Mutating a minibinder against a glyoxalase-like domain protein

The target is a glyoxalase-like domain protein from Pseudomonadota, possibly shown as just one domain: MTAISGFTKLICRDEEAMASYYVAVYGYGIVQRVAGSSDGEPFREVILAPGGDWTKGSLVMFNFTERAAPRDQQVILGFVVEDLDALVEKITANGGKLVGPIREEADHGVRVVFSTDPEGALCENVQMLAH

The starting design is an 81-residue minibinder: GKLKEKLQKEIISLLEEIMKEMQKHEGNTDESIVDGVLFLMRMLKVASDENPDSEKILKLVLKGAKKHKKEVSEYYKKLSQ

Every structure here, and every gain, loss or tie in binding, is computed rather than measured.

The starting design is our first template, the best design so far, on which each step builds. Its loop residue T29 rests on target V34 and forms backbone hydrogen bonds with target A35 and S37. How does binding shift, if at all, with the mutation T29V? Predicted binding shifts downward. Valine keeps the other contacts, but both it and binder N28 lose their bonds to target A35. Threonine's hydroxyl may help shape this loop.

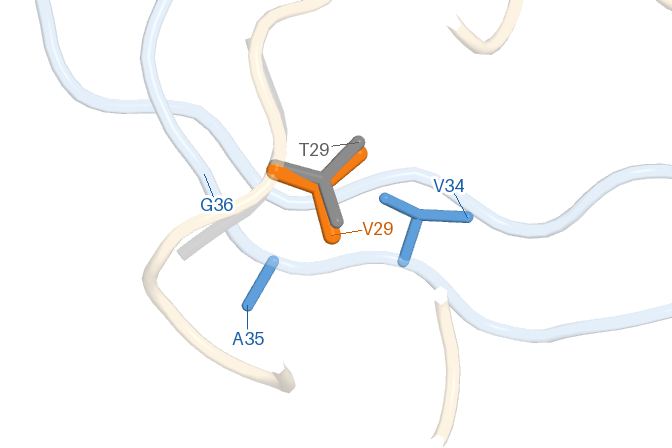
T29V beside target V34, A35 and G36, with the old side chain gray, the new one orange and target residues blue. Throughout, dashed lines are the polar contacts of just the one model drawn; the text follows the consensus of the predictions, so the two can differ.

Binder L38, in helix 2, nestles against target F7, I47 and V60. Does L38E make a better binder than the template? No, it is predicted to be far poorer. No reliable bound arrangement emerges, probably because burying a charge among these hydrophobic side chains is costly.

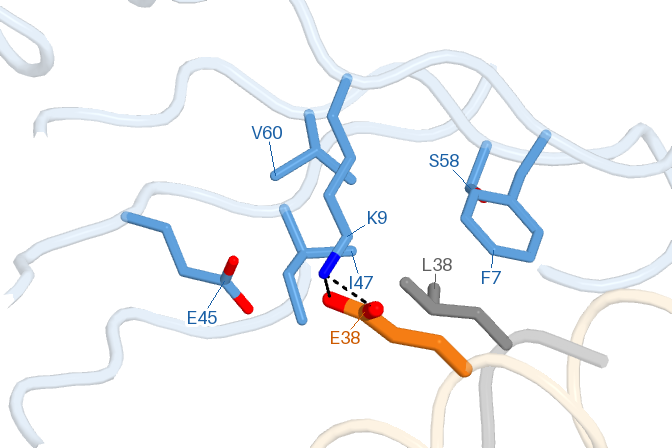
L38E with target F7, I47 and V60.

Binder D35 touches target F7 and forms a salt bridge with target K9, while binder K45 lies against target K56. Is D35W+K45D affinity-enhancing, affinity-reducing or neutral? It is computed to be strongly affinity-reducing. The binder cannot be placed with confidence. Losing the salt bridge, adding bulk or reversing a charge could each contribute.

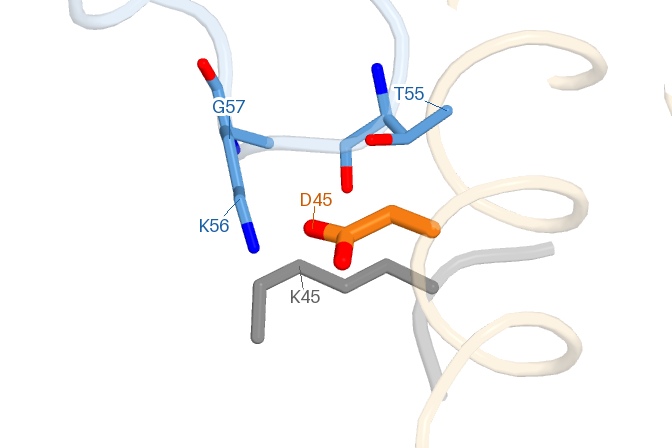
K45D with target T55, K56 and G57.

In helix 1, binder M19 touches target Q32 and W54, and its backbone hydrogen-bonds to that glutamine. Would you expect M19F to loosen the binder's hold? No, the modelled hold is about the same, and the template stays. The ring also reaches target V34 and I47, but binder N28 and T29 lose their bonds to target A35, so gains and losses may cancel.

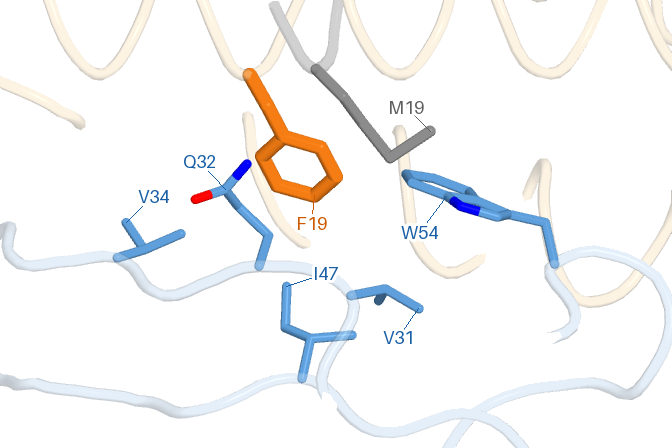
M19F with target Q32, V34, I47 and W54.

Binder D35 pairs with target K9, and one helical turn away L38 covers target F7, I47 and V60. Could D35S+L38F boost binding? No, predicted binding falls sharply. There is no dependable model of the complex. Serine gives up the charge and phenylalanine may crowd the patch, but their effects cannot be separated.

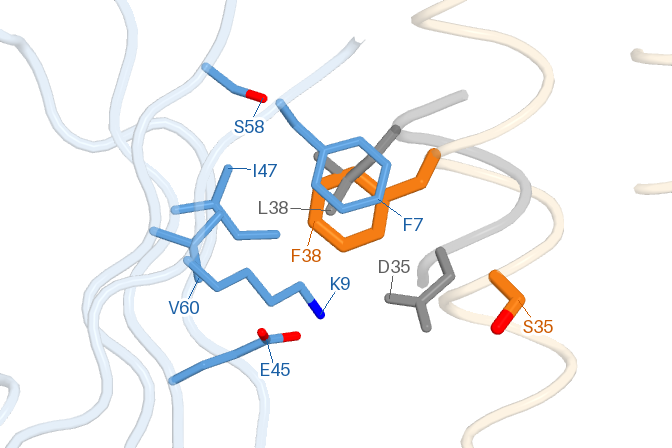
D35S+L38F with target F7, K9, I47 and V60.

Binder E31, early in helix 2, forms a salt bridge with target K9, hydrogen-bonds to target S37 and S38, and leans on target F43 and F62. Binder T29 lies along target V34, A35 and S37. Which way does T29I+E31S move binding? The prediction moves downward. S31 no longer reaches target K9 or F62, and I29 loses the bond to target A35, as valine did. Either loss could matter.

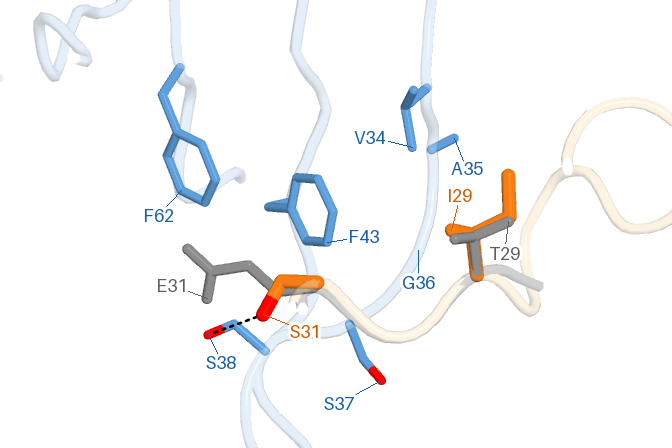
T29I+E31S with target V34, A35, S37, F43 and F62.

Binder L15 touches target W54, and binder N28 pairs with target A35 through the backbone. Is L15M+N28Y a better binder than the template? No, they are predicted to be on par, so neither mutation is kept. Both contacts survive and tyrosine adds one with target G36, which suggests that the replacements do much the same jobs.

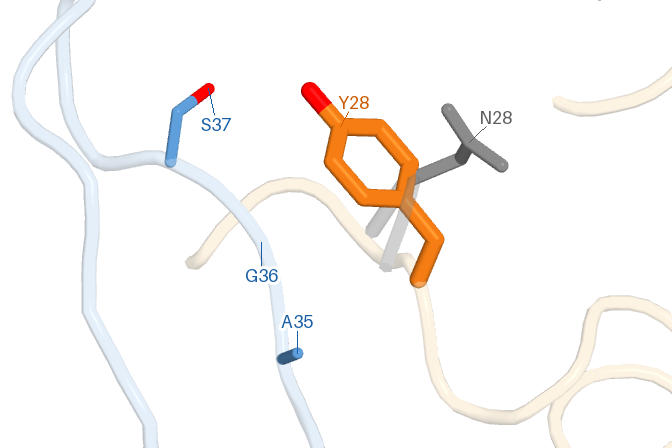
N28Y with target A35, G36 and S37.

Binder loop residue D30 only grazes target S37 and D39. Would you class D30N as enhancing, reducing or neutral? It greatly reduces computed affinity. Asparagine still brushes target S37, while binder N28 loses target A35 and binder L38 loses target V60. These changes hardly explain so large a drop; perhaps aspartate's charge stabilizes the start of helix 2.

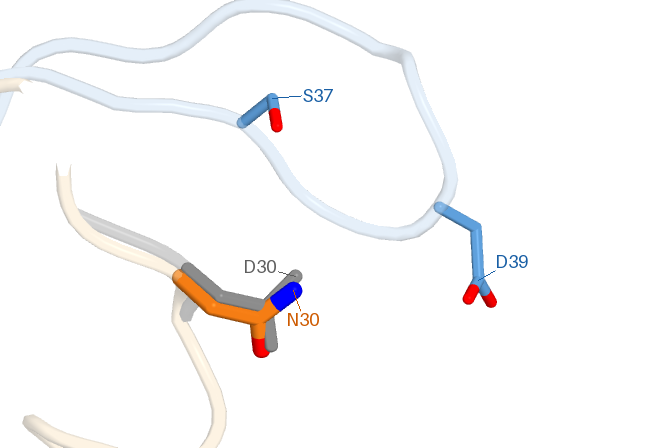
D30N with target S37 and D39.

Binder G27 makes a backbone hydrogen bond with target A35, and binder M41 sits against target W54. Will G27K+M41L loosen the hold? Yes, the predicted hold loosens. L41 still meets the tryptophan, but K27 loses the backbone bond and binder L38 slips off target V60. Glycine may allow a turn that lysine disfavors, though M41L could share the blame.

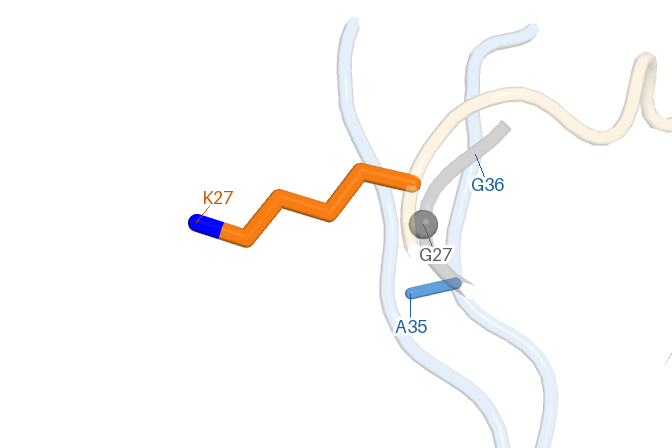
G27K with target A35 and G36.

Binder E31 combines its salt bridge to target K9 with packing against target F43 and F62. Could E31W boost binding? No, it is expected to reduce it. Tryptophan stays against target F43 but loses target F62, the salt bridge and the hydrogen bond to target S38. Aromatic bulk seems a poor substitute for glutamate's charge.

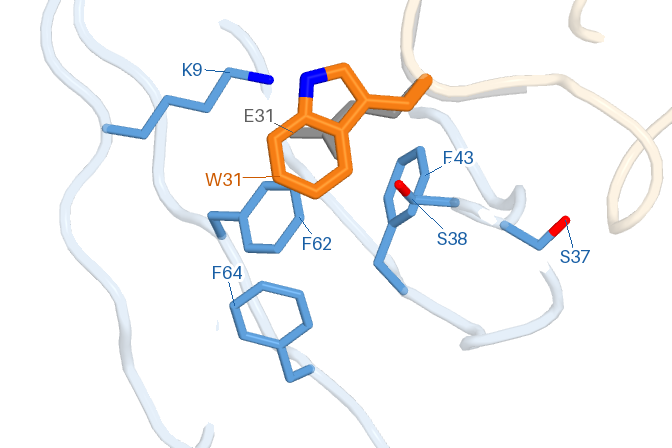
E31W with target K9, S38, F43 and F62.

Binder M19 lies against target Q32 and W54. How does binding shift, if at all, with M19S? Predicted binding shifts upward, and this design becomes the template. Serine keeps both neighbors and hydrogen-bonds to the backbone of target V31. Binder M41, L44 and K45 gain contacts with target S58, T55 and G57, respectively, although binder N28 and T29 lose their bonds to target A35. The new hydrogen bond, which neither a methionine nor a phenylalanine side chain can donate, plausibly explains the gain.

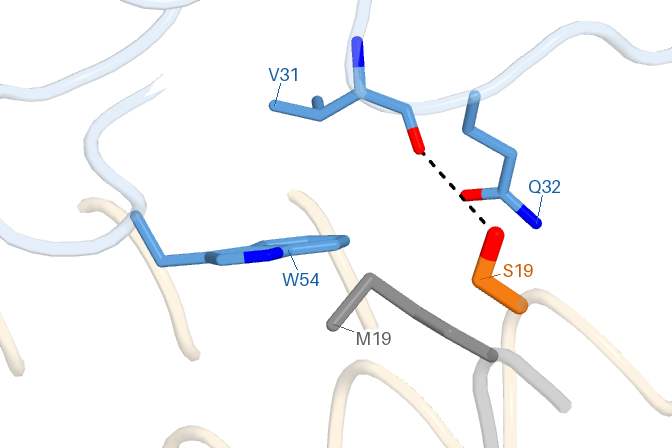
M19S with target V31, Q32 and W54.

Binder L15 rests on target W54, while binder D35 meets target F7 and K9. Does L15T+D35E improve on the new template? No, it is predicted to bind far more poorly. The binder's placement becomes uncertain. Glutamate keeps the charge but may be too long, or threonine may cover the tryptophan too thinly.

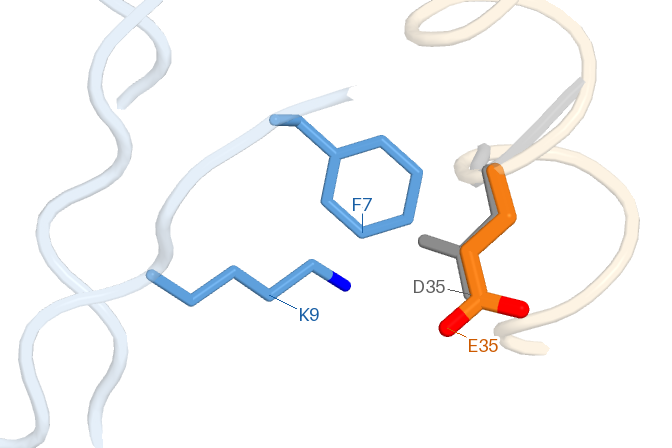
D35E with target F7 and K9.

In helix 2, the binder's V34 touches the target's V34, while binder V46 now has no consistent partner. Is V34S+V46M enhancing, reducing or neutral? It enhances computed affinity, and both mutations join M19S in the template. S34 keeps the valine contact and M46 just brushes target I4. Binder T29 regains its bond to target A35, while binder D35 leaves target F7 and sits near the like-charged target E45. These mixed changes offer no clear explanation, and neither mutation can be credited alone.

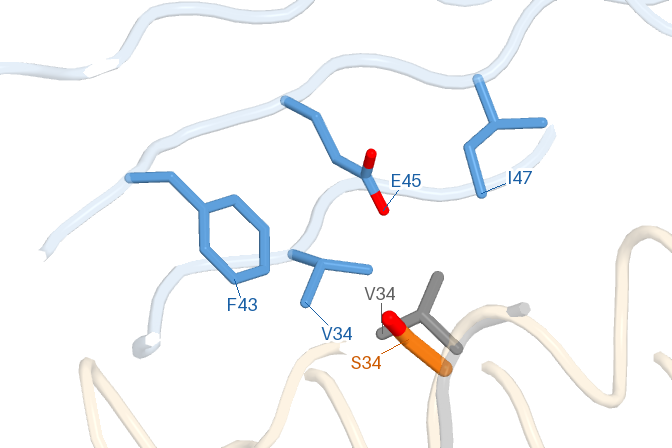
Binder V34S with target V34, F43, E45 and I47.

Binder R42 hydrogen-bonds to the backbone of target S5 and touches target G6, and binder L15 still meets target W54. Would you expect L15I+R42K to loosen the hold? Yes, the modelled hold loosens. Both new residues keep those contacts, though binder S19 stops packing against target Q32. The contacts leave the cause unclear.

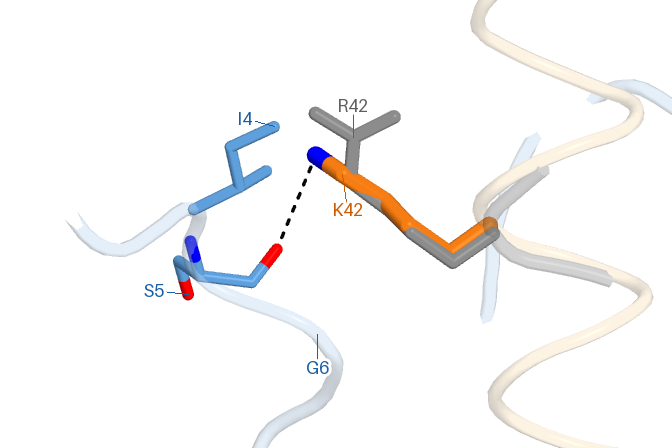
R42K with target I4, S5 and G6.

Binder L44, in helix 2, lies against target W54 and T55. Could L44Y strengthen binding? No, predicted binding drops steeply. Tyrosine keeps target T55 but loses the tryptophan, and binder M41 parts from target S58. The larger ring probably fits badly where leucine helped enclose target W54.

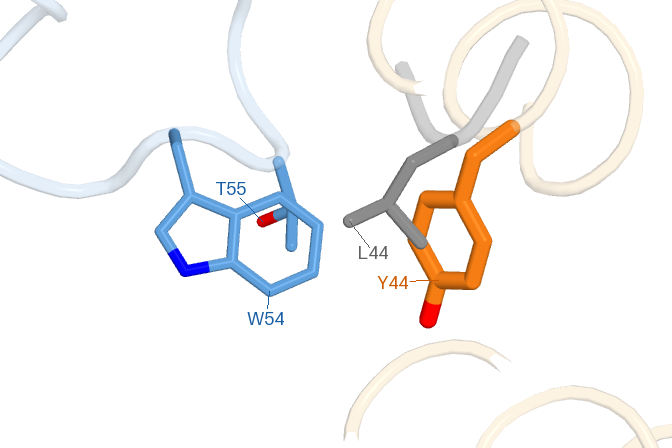
L44Y with target W54 and T55.

Return to binder R42, beside target S5 and G6. Does binding shift with R42K alone? Predicted binding stays about level, and the template keeps arginine. Lysine makes the same contacts, so either long, positive side chain seems to serve. This points to L15I, alone or in combination, as the source of the earlier loss, perhaps because isoleucine branches closer to the backbone.

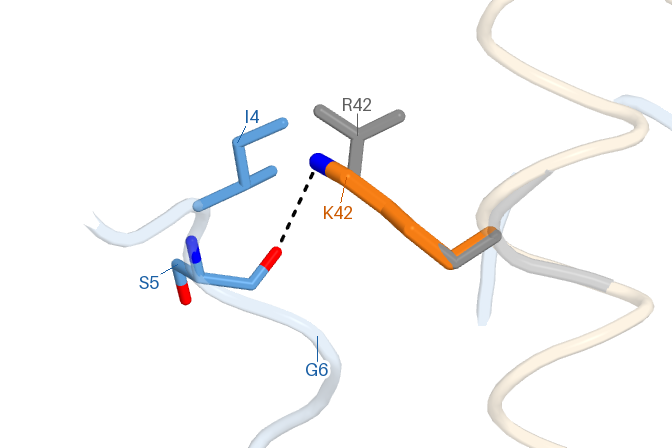
R42K beside target I4, S5 and G6.

Binder loop residue E26 has no lasting contact with the target. Is the E26I version a better binder? No, the two are on par in the prediction, and the template is unchanged. Isoleucine only skims target R33 and A35, probably too lightly to matter.

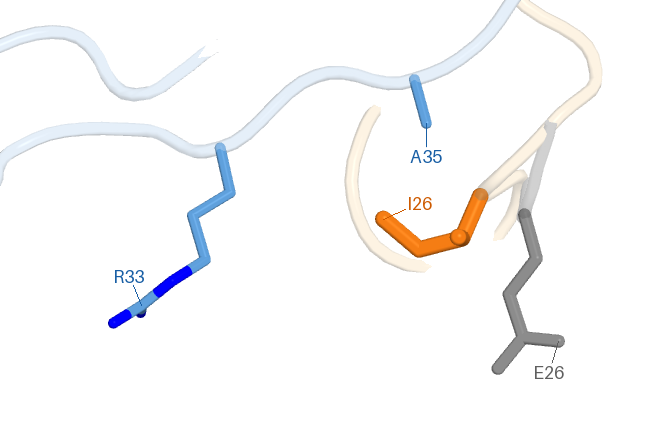
E26I with target R33 and A35.

Binder S19 bonds to the backbone of target V31 and touches target Q32. How would you classify the reversal S19M? It is predicted to be affinity-reducing. Methionine reaches target W54 but gives up the bond to target V31, and binder T29 loses target A35. This supports the idea that serine's hydrogen bond is worth more here than extra packing.

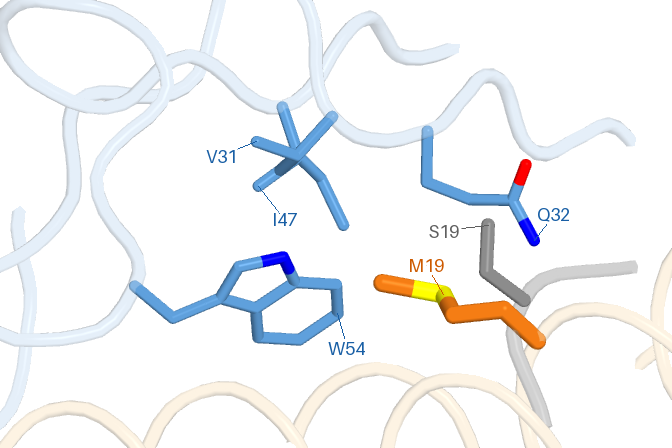
S19M with target V31, Q32 and W54.

In the template, binder N28 pairs with the backbone of target A35, and binder S19 with that of target V31. Will S19M+N28K loosen the hold? Yes, the predicted hold loosens greatly. Both bonds disappear, and lysine makes only glancing contact with target A35 and G36. Since S19M alone costs less, N28K appears to add harm, perhaps by unsettling a loop pairing that tyrosine preserved.

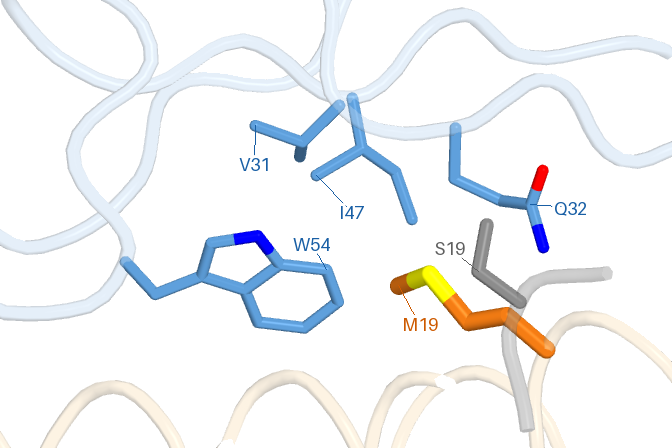
S19M with target V31, Q32, I47 and W54.

The best design overall carries M19S+V34S+V46M and is predicted to bind better than the start, with a confidently modelled interface: GKLKEKLQKEIISLLEEISKEMQKHEGNTDESISDGVLFLMRMLKMASDENPDSEKILKLVLKGAKKHKKEVSEYYKKLSQ

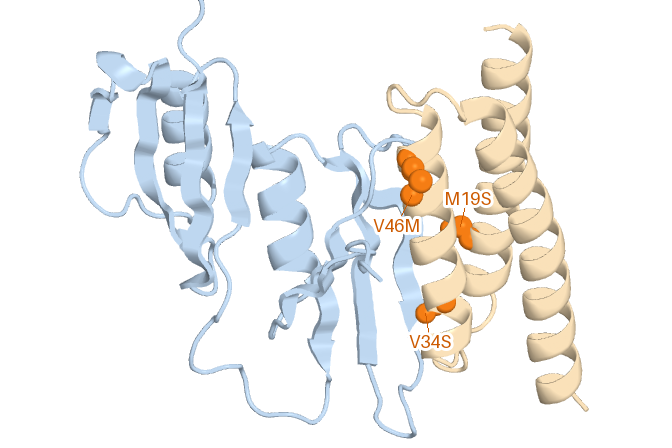
The final complex, with the target pale blue, the binder pale orange and side chains that differ from the start as orange spheres.

For this target, the predictions favor a binder that covers two hydrophobic sites. Leucine at binder position 38 suits target F7, I47 and V60, with binder F39 alongside. Binder I12, L15, E16, M41 and L44 surround target W54; leucine is preferred to tyrosine at 44, and leucine or methionine appears suitable at 15.

The favored polar contacts come from a small hydroxyl side chain at binder position 19 for the backbone of target V31, acidic binder residues E31 and D35 for target K9, and arginine or lysine at 42 for the backbone of target S5. The binder loop does well with G27, N28, T29 and D30, which lie along target A35 to S37. Binder S34 and M46 are supported only as a pair.

In the binder, the predictions argue against a negative charge at 38, tryptophan at 31, asparagine at 30 and valine at 29, and probably against lysine at 28 and isoleucine at 15. Replacing D35 also looks risky, although each such change comes with another mutation.